Walk-through of a two-helix minibinder against a phasin family protein

The target is a phasin family protein from Acidisoma.

Target sequence: MSDLPNFPGDLTKYFASLNMLPAFPAVTALMETQKRNLAALTAANKLIFEGAQAITQRQVDVVRRQVADATEAARLLATTTNPQERTVLQTEMLKSAYEKSVSDLKEVEDLLRKSSAEALGLVHSRFLEAVDEVKAAVEKKA

Starting binder sequence: DEEIEELEEAIEKFAEAKEEVKELREEAIELAEEAAEDSDDDDDSSDIAFYLVFVVALLLLYQGYVNSRIDKLLNKFFPLSQ

Every structure and every outcome below was computed, not measured; the effects are plausible predictions from a structural model that no experiment has checked.

Mutant 1 carried one edit, L58F, in the binder's second helix. As far as binding the target goes, L58F was predicted to be detrimental. In the starting design, Leu58 packed against the target's Ala97. With phenylalanine there, the model no longer placed the binder confidently, so no new contacts can be described. The larger ring may have been too bulky beside this alanine. The starting design remained the best design so far.

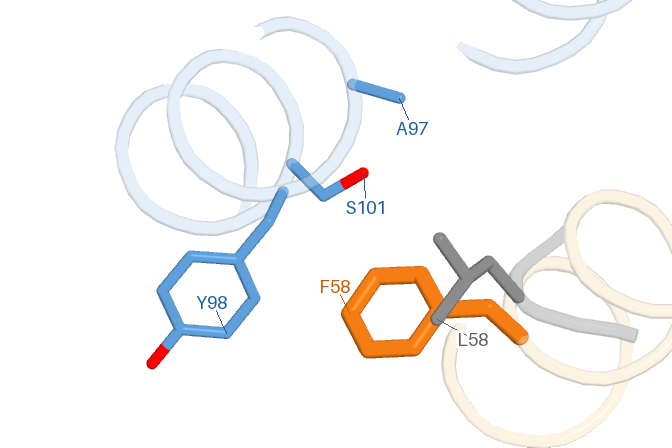
Close-up of L58F, with the old side chain in gray, the new one in orange and target residues including Ala97, Tyr98 and Ser101 in blue. These views use one predicted model apiece and draw its polar contacts as dashes; the text follows the consensus of the predictions, so the two can differ.

Mutant 2 combined I48F and Y65W, both in the second helix. This variant's engagement with the target likely faded. Ile48 had packed on the target's Ala74 and Ala78, while Tyr65 had packed on Leu105 and Glu109 and hydrogen-bonded to Glu109. Neither new side chain was placed with confidence. Both edits added bulk, which may have been hard to fit, but the pair doesn't show which edit mattered more. Neither was kept.

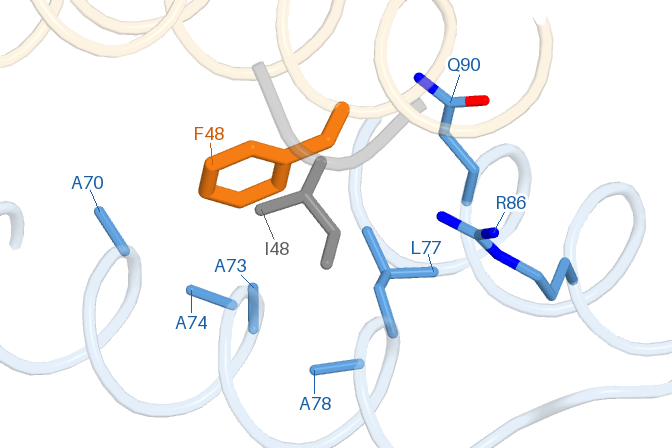
Close-up of I48F, with target residues including Ala74, Ala78 and Arg86.

Mutant 3 paired E3A, near the start of the first helix, with N67L in the second. The way I see it, the pair was a predicted loss for binding. That is hard to explain from the contacts: Glu3 had only brushed the target's Ala39 and Thr42, and Asn67 had only grazed Gln59. The variant's own pose was too uncertain to fill the gap. The starting design stayed in place.

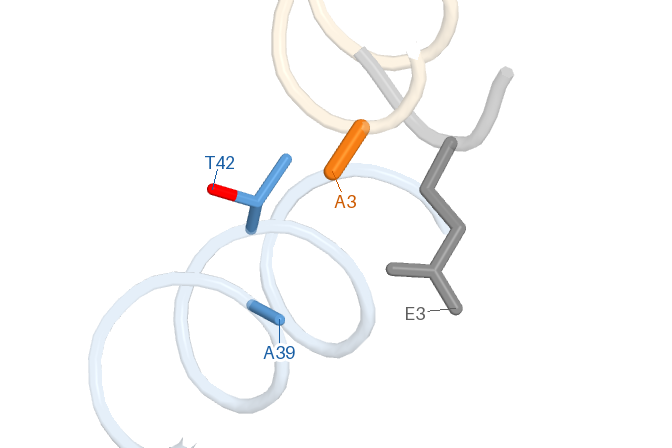
Close-up of E3A, with the target's Ala39 and Thr42.

Mutant 4 joined V21L, in the first helix, to F78S, near the end of the second. Against the best design so far, this variant was predicted to win on affinity. Val21 had packed on the target's Thr56 and Gln59; Leu21 kept both and added Val60. Phe78 had no steady target contact, and Ser78 made only a marginal one with Asn45. The longer leucine probably reached more of the target's surface, though the pair leaves the credit unassigned. Both edits were carried forward.

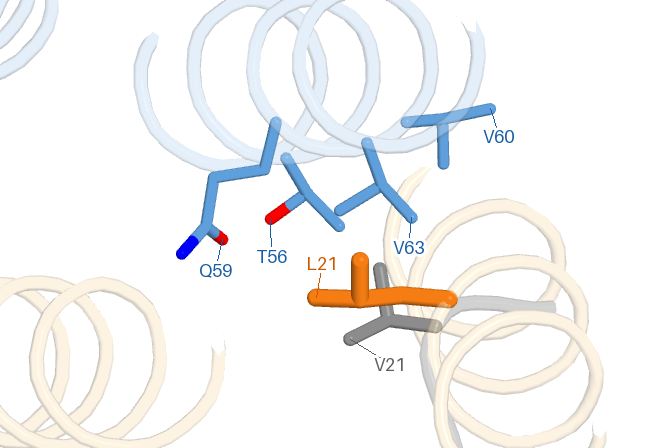
Close-up of V21L, with target residues including Thr56, Gln59 and Val60.

Mutant 5 added Q63E and S81L, both in the second helix. The pair likely favored complex formation. Residue 63 sat at the edge of the interface before and after: glutamine had lightly touched the target's Gln59 and Val63, and glutamate touched only Gln59. Ser81 had made no steady contact, whereas Leu81 packed on Asn45. A plausible reason is the extra nonpolar surface that leucine brought to the binder's tail, but the edits weren't separated. Both were carried forward.

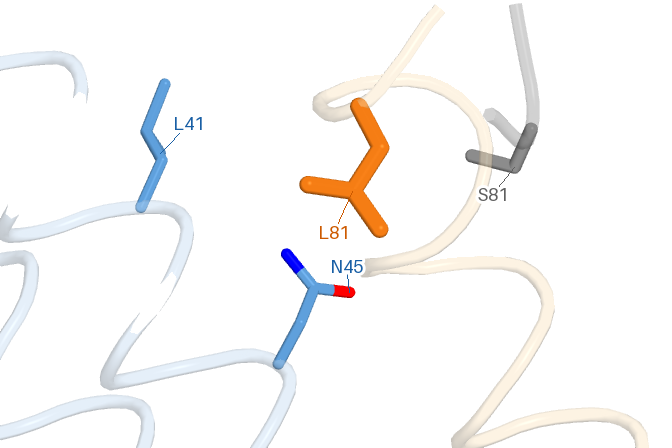
Close-up of S81L, with the old binder laid onto the new pose and the target's Leu41 and Asn45 shown.

Mutant 6 tested L7N, in the first helix, with Y51R, in the second. As far as binding the target goes, the pair was predicted to be strongly detrimental. Leu7 had packed on the target's Thr42, Asn45, Lys46 and Phe49, and Tyr51 on Ala70, Ala73, Met93 and Leu94. The model found no trustworthy placement for either replacement. Putting polar or charged groups where nonpolar packing had been probably cost a good deal, though the shares can't be divided. Neither edit was kept.

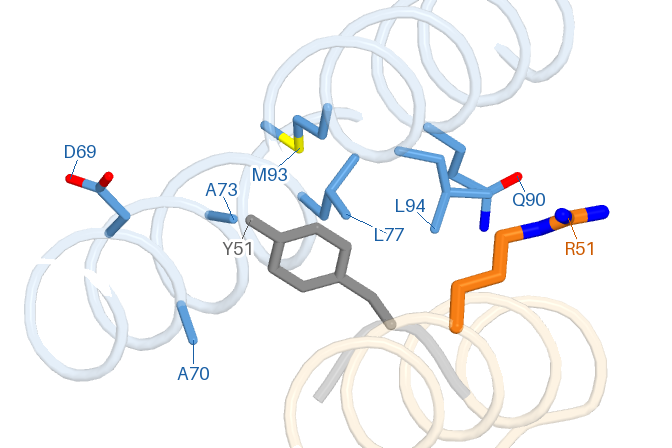
Close-up of Y51R, with target residues including Ala70, Ala73, Met93 and Leu94.

Mutant 7 combined A10Y, in the first helix, with I70L, in the second. This variant's engagement with the target likely faded. Ala10 had packed on the target's Phe49; Tyr10 touched Lys46, Phe49 and Glu50. Ile70 had packed on Ile55, but Leu70 packed on Ala52 instead. The added contacts at position 10 did not bring a better prediction, and the lost Ile55 contact may have contributed. The best design so far kept Ala10 and Ile70.

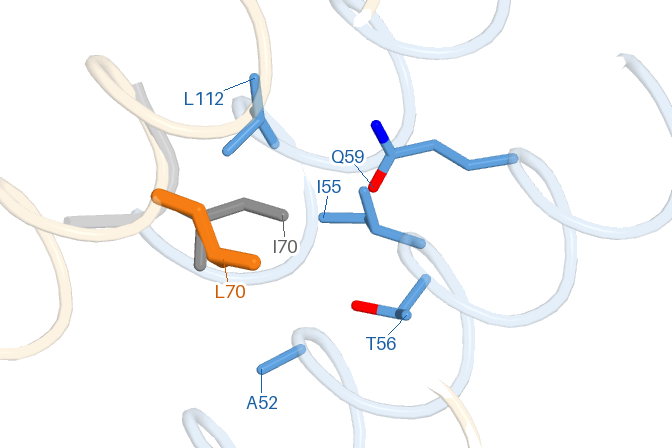
Close-up of I70L, with target residues including Ala52 and Ile55.

Mutant 8 carried a single edit, Y62K, in the middle of the second helix. The way I see it, Y62K was a large predicted gain for binding. Tyr62 had packed on the target's Gln59, Val62, Asp104, Leu105 and Val108. Lys62 gave up three of those neighbors but kept Asp104 and Leu105, formed a salt bridge with Asp104 and hydrogen-bonded to Gln66. Pairing a positive charge with this acidic residue is the likeliest reason. Y62K was carried forward.

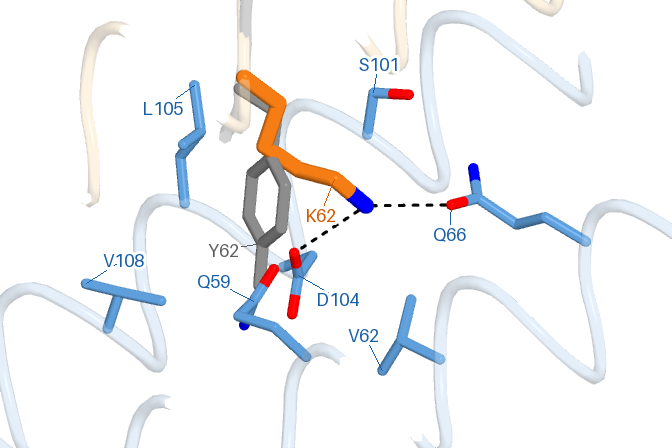
Close-up of Y62K, with target residues including Gln66, Asp104 and Leu105.

Mutant 9 paired K18L, in the first helix, with I70N, in the second. Against the best design so far, this variant was predicted to lose on affinity by a wide margin. Lys18 had just touched the target's Thr56, and Leu18 packed on it more firmly. Ile70 lost Ile55 again, with Asn70 packing on Ala52. Replacing a nonpolar side chain with a polar one beside Ile55 may account for part of the drop, but K18L was never tested alone. Neither edit was kept.

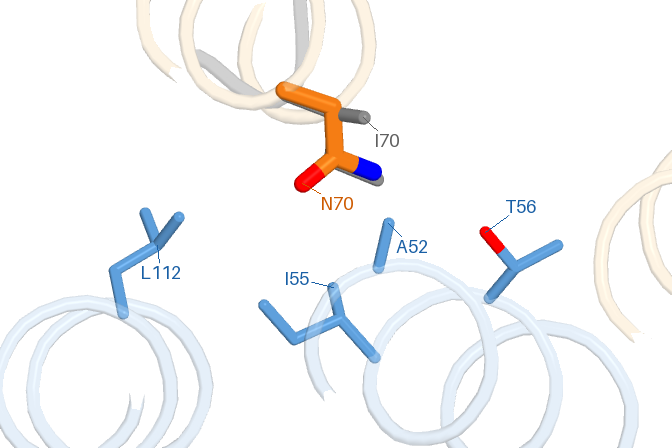
Close-up of I70N, with target residues including Ala52 and Ile55.

Mutant 10 carried V66I, in the second helix. The edit likely left complex formation unaffected. Val66 had packed on the target's Gln59 and Val108; Ile66 kept both and also reached Leu105. Isoleucine is only slightly larger than valine and just as nonpolar, which fits so small an effect. V66I was not carried forward, and the best design so far kept Val66.

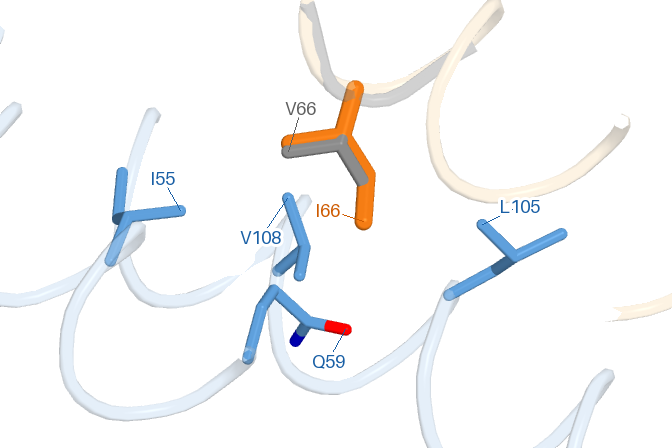
Close-up of V66I, with target residues including Gln59, Leu105 and Val108.

Mutant 11 made three edits in the second helix: D44L, Y65F and R69Q. As far as binding the target goes, the set was predicted to be neutral. Asp44 had formed a salt bridge with the target's Arg86; Leu44 packed on Ala78 and Arg86. Phe65 kept Leu105 but lost the contacts with Glu109, including Tyr65's hydrogen bond. Gln69 kept Leu112 but lost Arg69's salt bridge with Glu109. The nonpolar packing that remained may have offset the lost polar contacts. None of the three was carried forward.

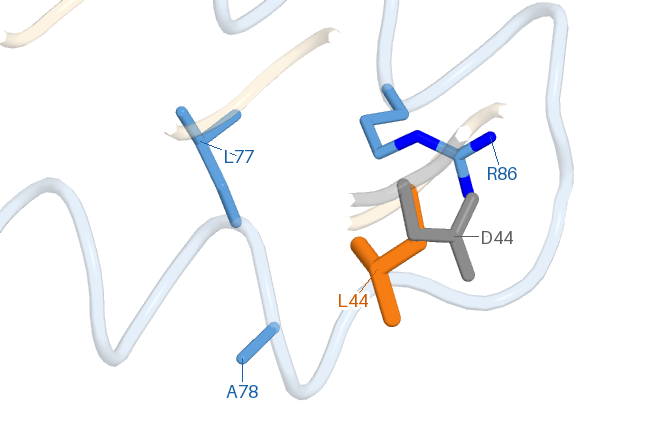
Close-up of D44L, with target residues including Ala78 and Arg86.

Mutant 12 carried L7W, in the first helix. This variant's engagement with the target likely faded. Leu7 had packed on the target's Thr42, Asn45 and Lys46; Trp7 packed on Lys46 and Phe49 instead. Nearby, Glu6 no longer packed on Lys46, and Leu74 lost its contact with Phe49. Tryptophan's bulk probably disturbed its neighbors more than its new contact repaid. The best design so far kept Leu7.

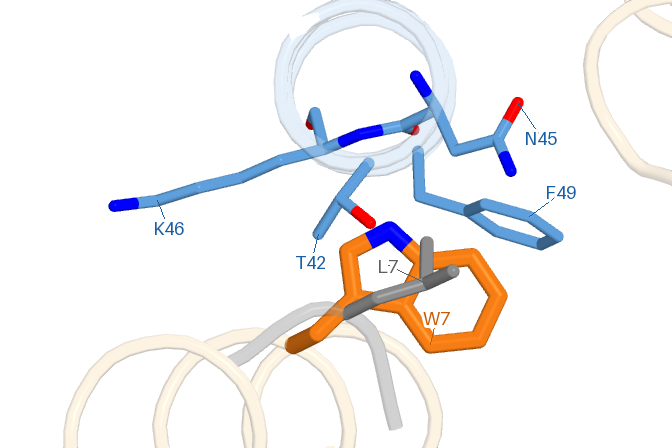
Close-up of L7W, with target residues including Thr42, Asn45, Lys46 and Phe49.

Mutant 13 carried A17F, in the first helix. The way I see it, A17F was a predicted loss for binding. Ala17 had packed on the target's Thr56 alone, whereas Phe17 touched Gln53, Thr56, Gln57 and Val60. Leu7 and Ala10 gained contacts too. More contacts with a worse prediction is a useful warning: the large ring may have strained the fit between the helices, although the contacts themselves don't show it. Ala17 stayed.

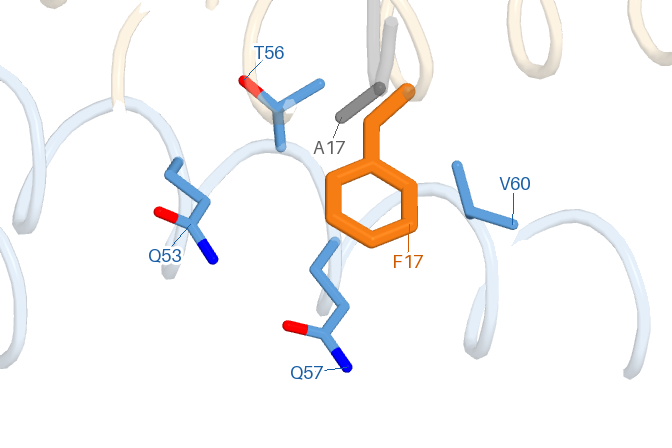
Close-up of A17F, with target residues including Gln53, Thr56, Gln57 and Val60.

Mutant 14 combined L7I, in the first helix, with F50M and V66S, in the second. Against the best design so far, this variant was predicted to lose on affinity, and heavily. Leu7 had packed on the target's Thr42, Asn45 and Lys46, Phe50 on Leu94, and Val66 on Gln59 and Val108. No replacement was placed with confidence. Serine's smaller, polar side chain is one plausible weakness, but three edits at once hide the main cause. None was kept.

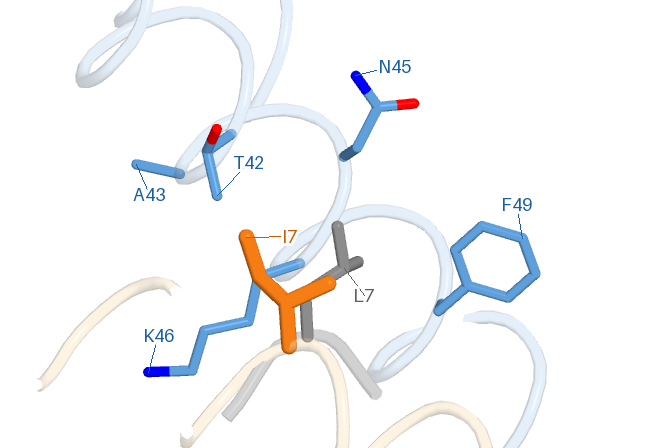
Close-up of L7I, with the variant laid onto the earlier design's pose and target residues including Thr42, Asn45 and Lys46 shown.

Mutant 15 combined E6A, in the first helix, with L59F and F77Y, in the second. The set likely disfavored complex formation. Ala6 still packed on the target's Lys46 but lost Glu6's salt bridge with it. Phe59 kept Val63 and lost Gln66; Tyr77 kept Ile48 and Ala119 and lost Leu120. Lys62 also lost its hydrogen bond to Gln66. Removing a charge that faced a lysine probably hurt, though its share is unknown. None of the edits was kept.

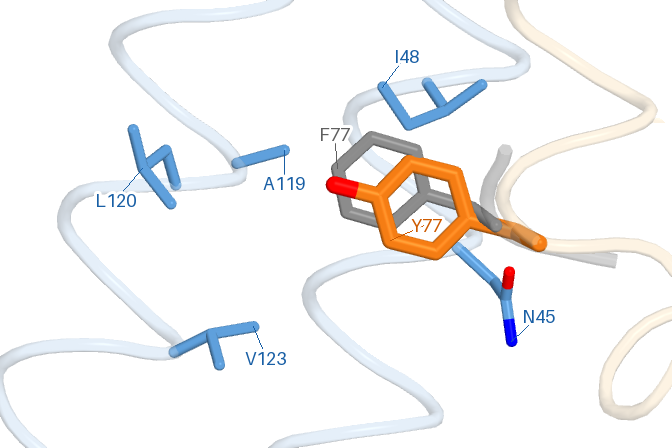
Close-up of F77Y, with target residues including Ile48, Ala119 and Leu120.

Mutant 16 combined L24A and L31V, in the first helix, with L59I, in the second. As far as binding the target goes, the set was predicted to be beneficial. Ala24 gave up the target's Val60 but kept Val63 and Arg64. Val31 packed on Val67, where Leu31 had made only light contact, and Ile59 kept Val63 and Gln66. Elsewhere, Glu27 gained a salt bridge with Arg64, while a few packing contacts disappeared. That new charge pairing may have helped, but no single edit can claim the gain. All three were carried forward.

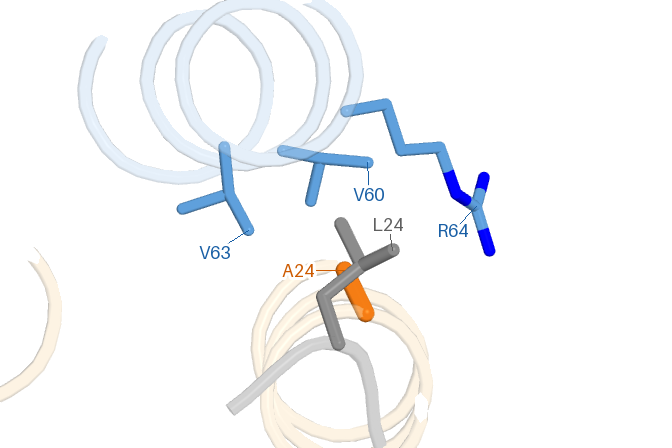
Close-up of L24A, with the target's Val60, Val63 and Arg64.

Mutant 17 carried Y51F, in the second helix. This variant's engagement with the target likely held steady. Tyr51 had packed on the target's Ala70, Ala73 and Met93; Phe51 kept all three and added Leu94, while Asp47 stopped packing on Gln90. The two side chains share an aromatic ring, so the loss of the hydroxyl probably mattered little. Y51F was not carried forward.

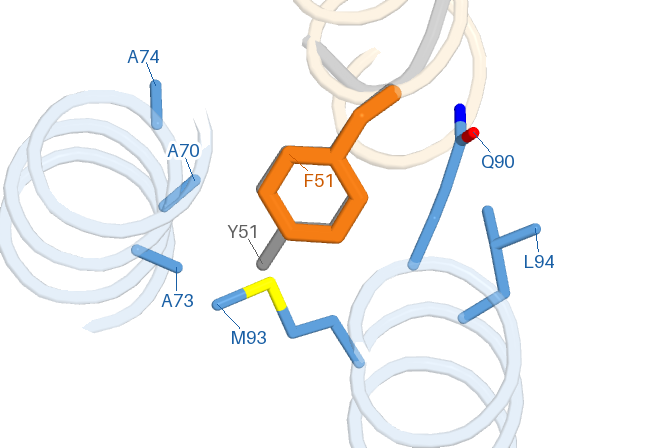
Close-up of Y51F, with target residues including Ala70, Ala73, Met93 and Leu94.

Mutant 18 paired I11K, in the first helix, with the same Y51F. The way I see it, the pair was a predicted non-event for binding. Lys11 still packed on the target's Phe49, as Ile11 had, and Phe51 made the same contacts as in the previous mutant. Lysine's long carbon chain may have preserved the packing. Since Y51F alone had also been neutral, I11K seems to have added little either way. Neither edit was carried forward.

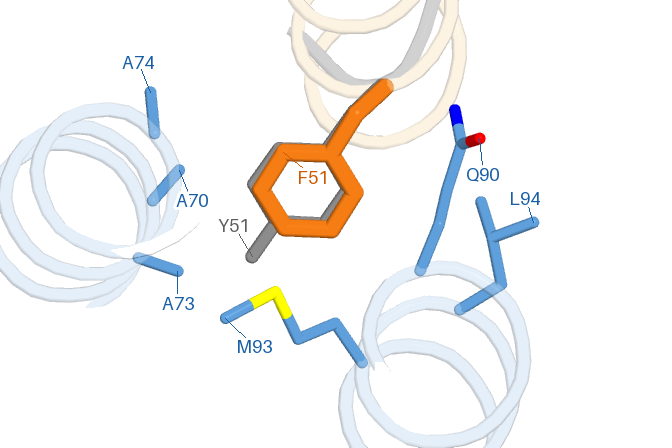
Close-up of Y51F in the variant that also carried I11K, with target residues including Ala70, Ala73, Met93 and Leu94.

The overall best was mutant 16, which carried V21L, L24A, L31V, L59I, Y62K, Q63E, F78S and S81L. It was predicted to bind far better than the starting design.

Final binder sequence: DEEIEELEEAIEKFAEAKEELKEAREEAIEVAEEAAEDSDDDDDSSDIAFYLVFVVALILLKEGYVNSRIDKLLNKFSPLLQ

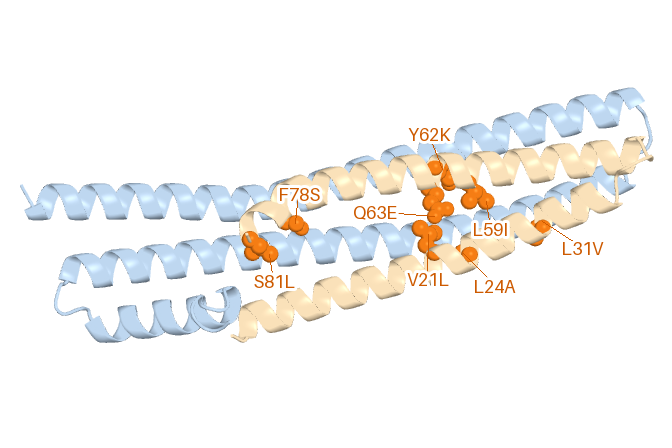
The whole final complex, with the target in pale blue, the binder in pale orange and the side chains that differ from the start as orange spheres.

What this target wants from a binder, as far as the predictions go, is two helices with well-fitted nonpolar faces and a few well-placed charges. The clearest single lesson is position 62, where lysine, facing the target's Asp104, was strongly favored over tyrosine. On the first helix, the predictions favor leucine at position 7: tryptophan alone did worse, and asparagine and isoleucine both appeared in losing combinations. They also favor a small alanine at 17, and perhaps at 10. Leucine at 21 and alanine at 24 came with gains, but never alone.

On the second helix, position 51 seems to need an aromatic ring, and phenylalanine served as well as tyrosine. Leucine suits 58 better than phenylalanine, and valine or isoleucine suits 66. Isoleucine at 70 looks worth keeping, since leucine and asparagine both lost, though each had a partner edit. Leucine at 81 probably helps by packing near Asn45.

The predictions advise against large rings in tight places and polar groups in nonpolar ones, with position 11 a tolerant exception. Charged contacts deserve a case-by-case look: those to Arg86 and Glu109 could be lost together without a predicted penalty. Nor is a longer list of contacts a reliable guide, as A17F showed.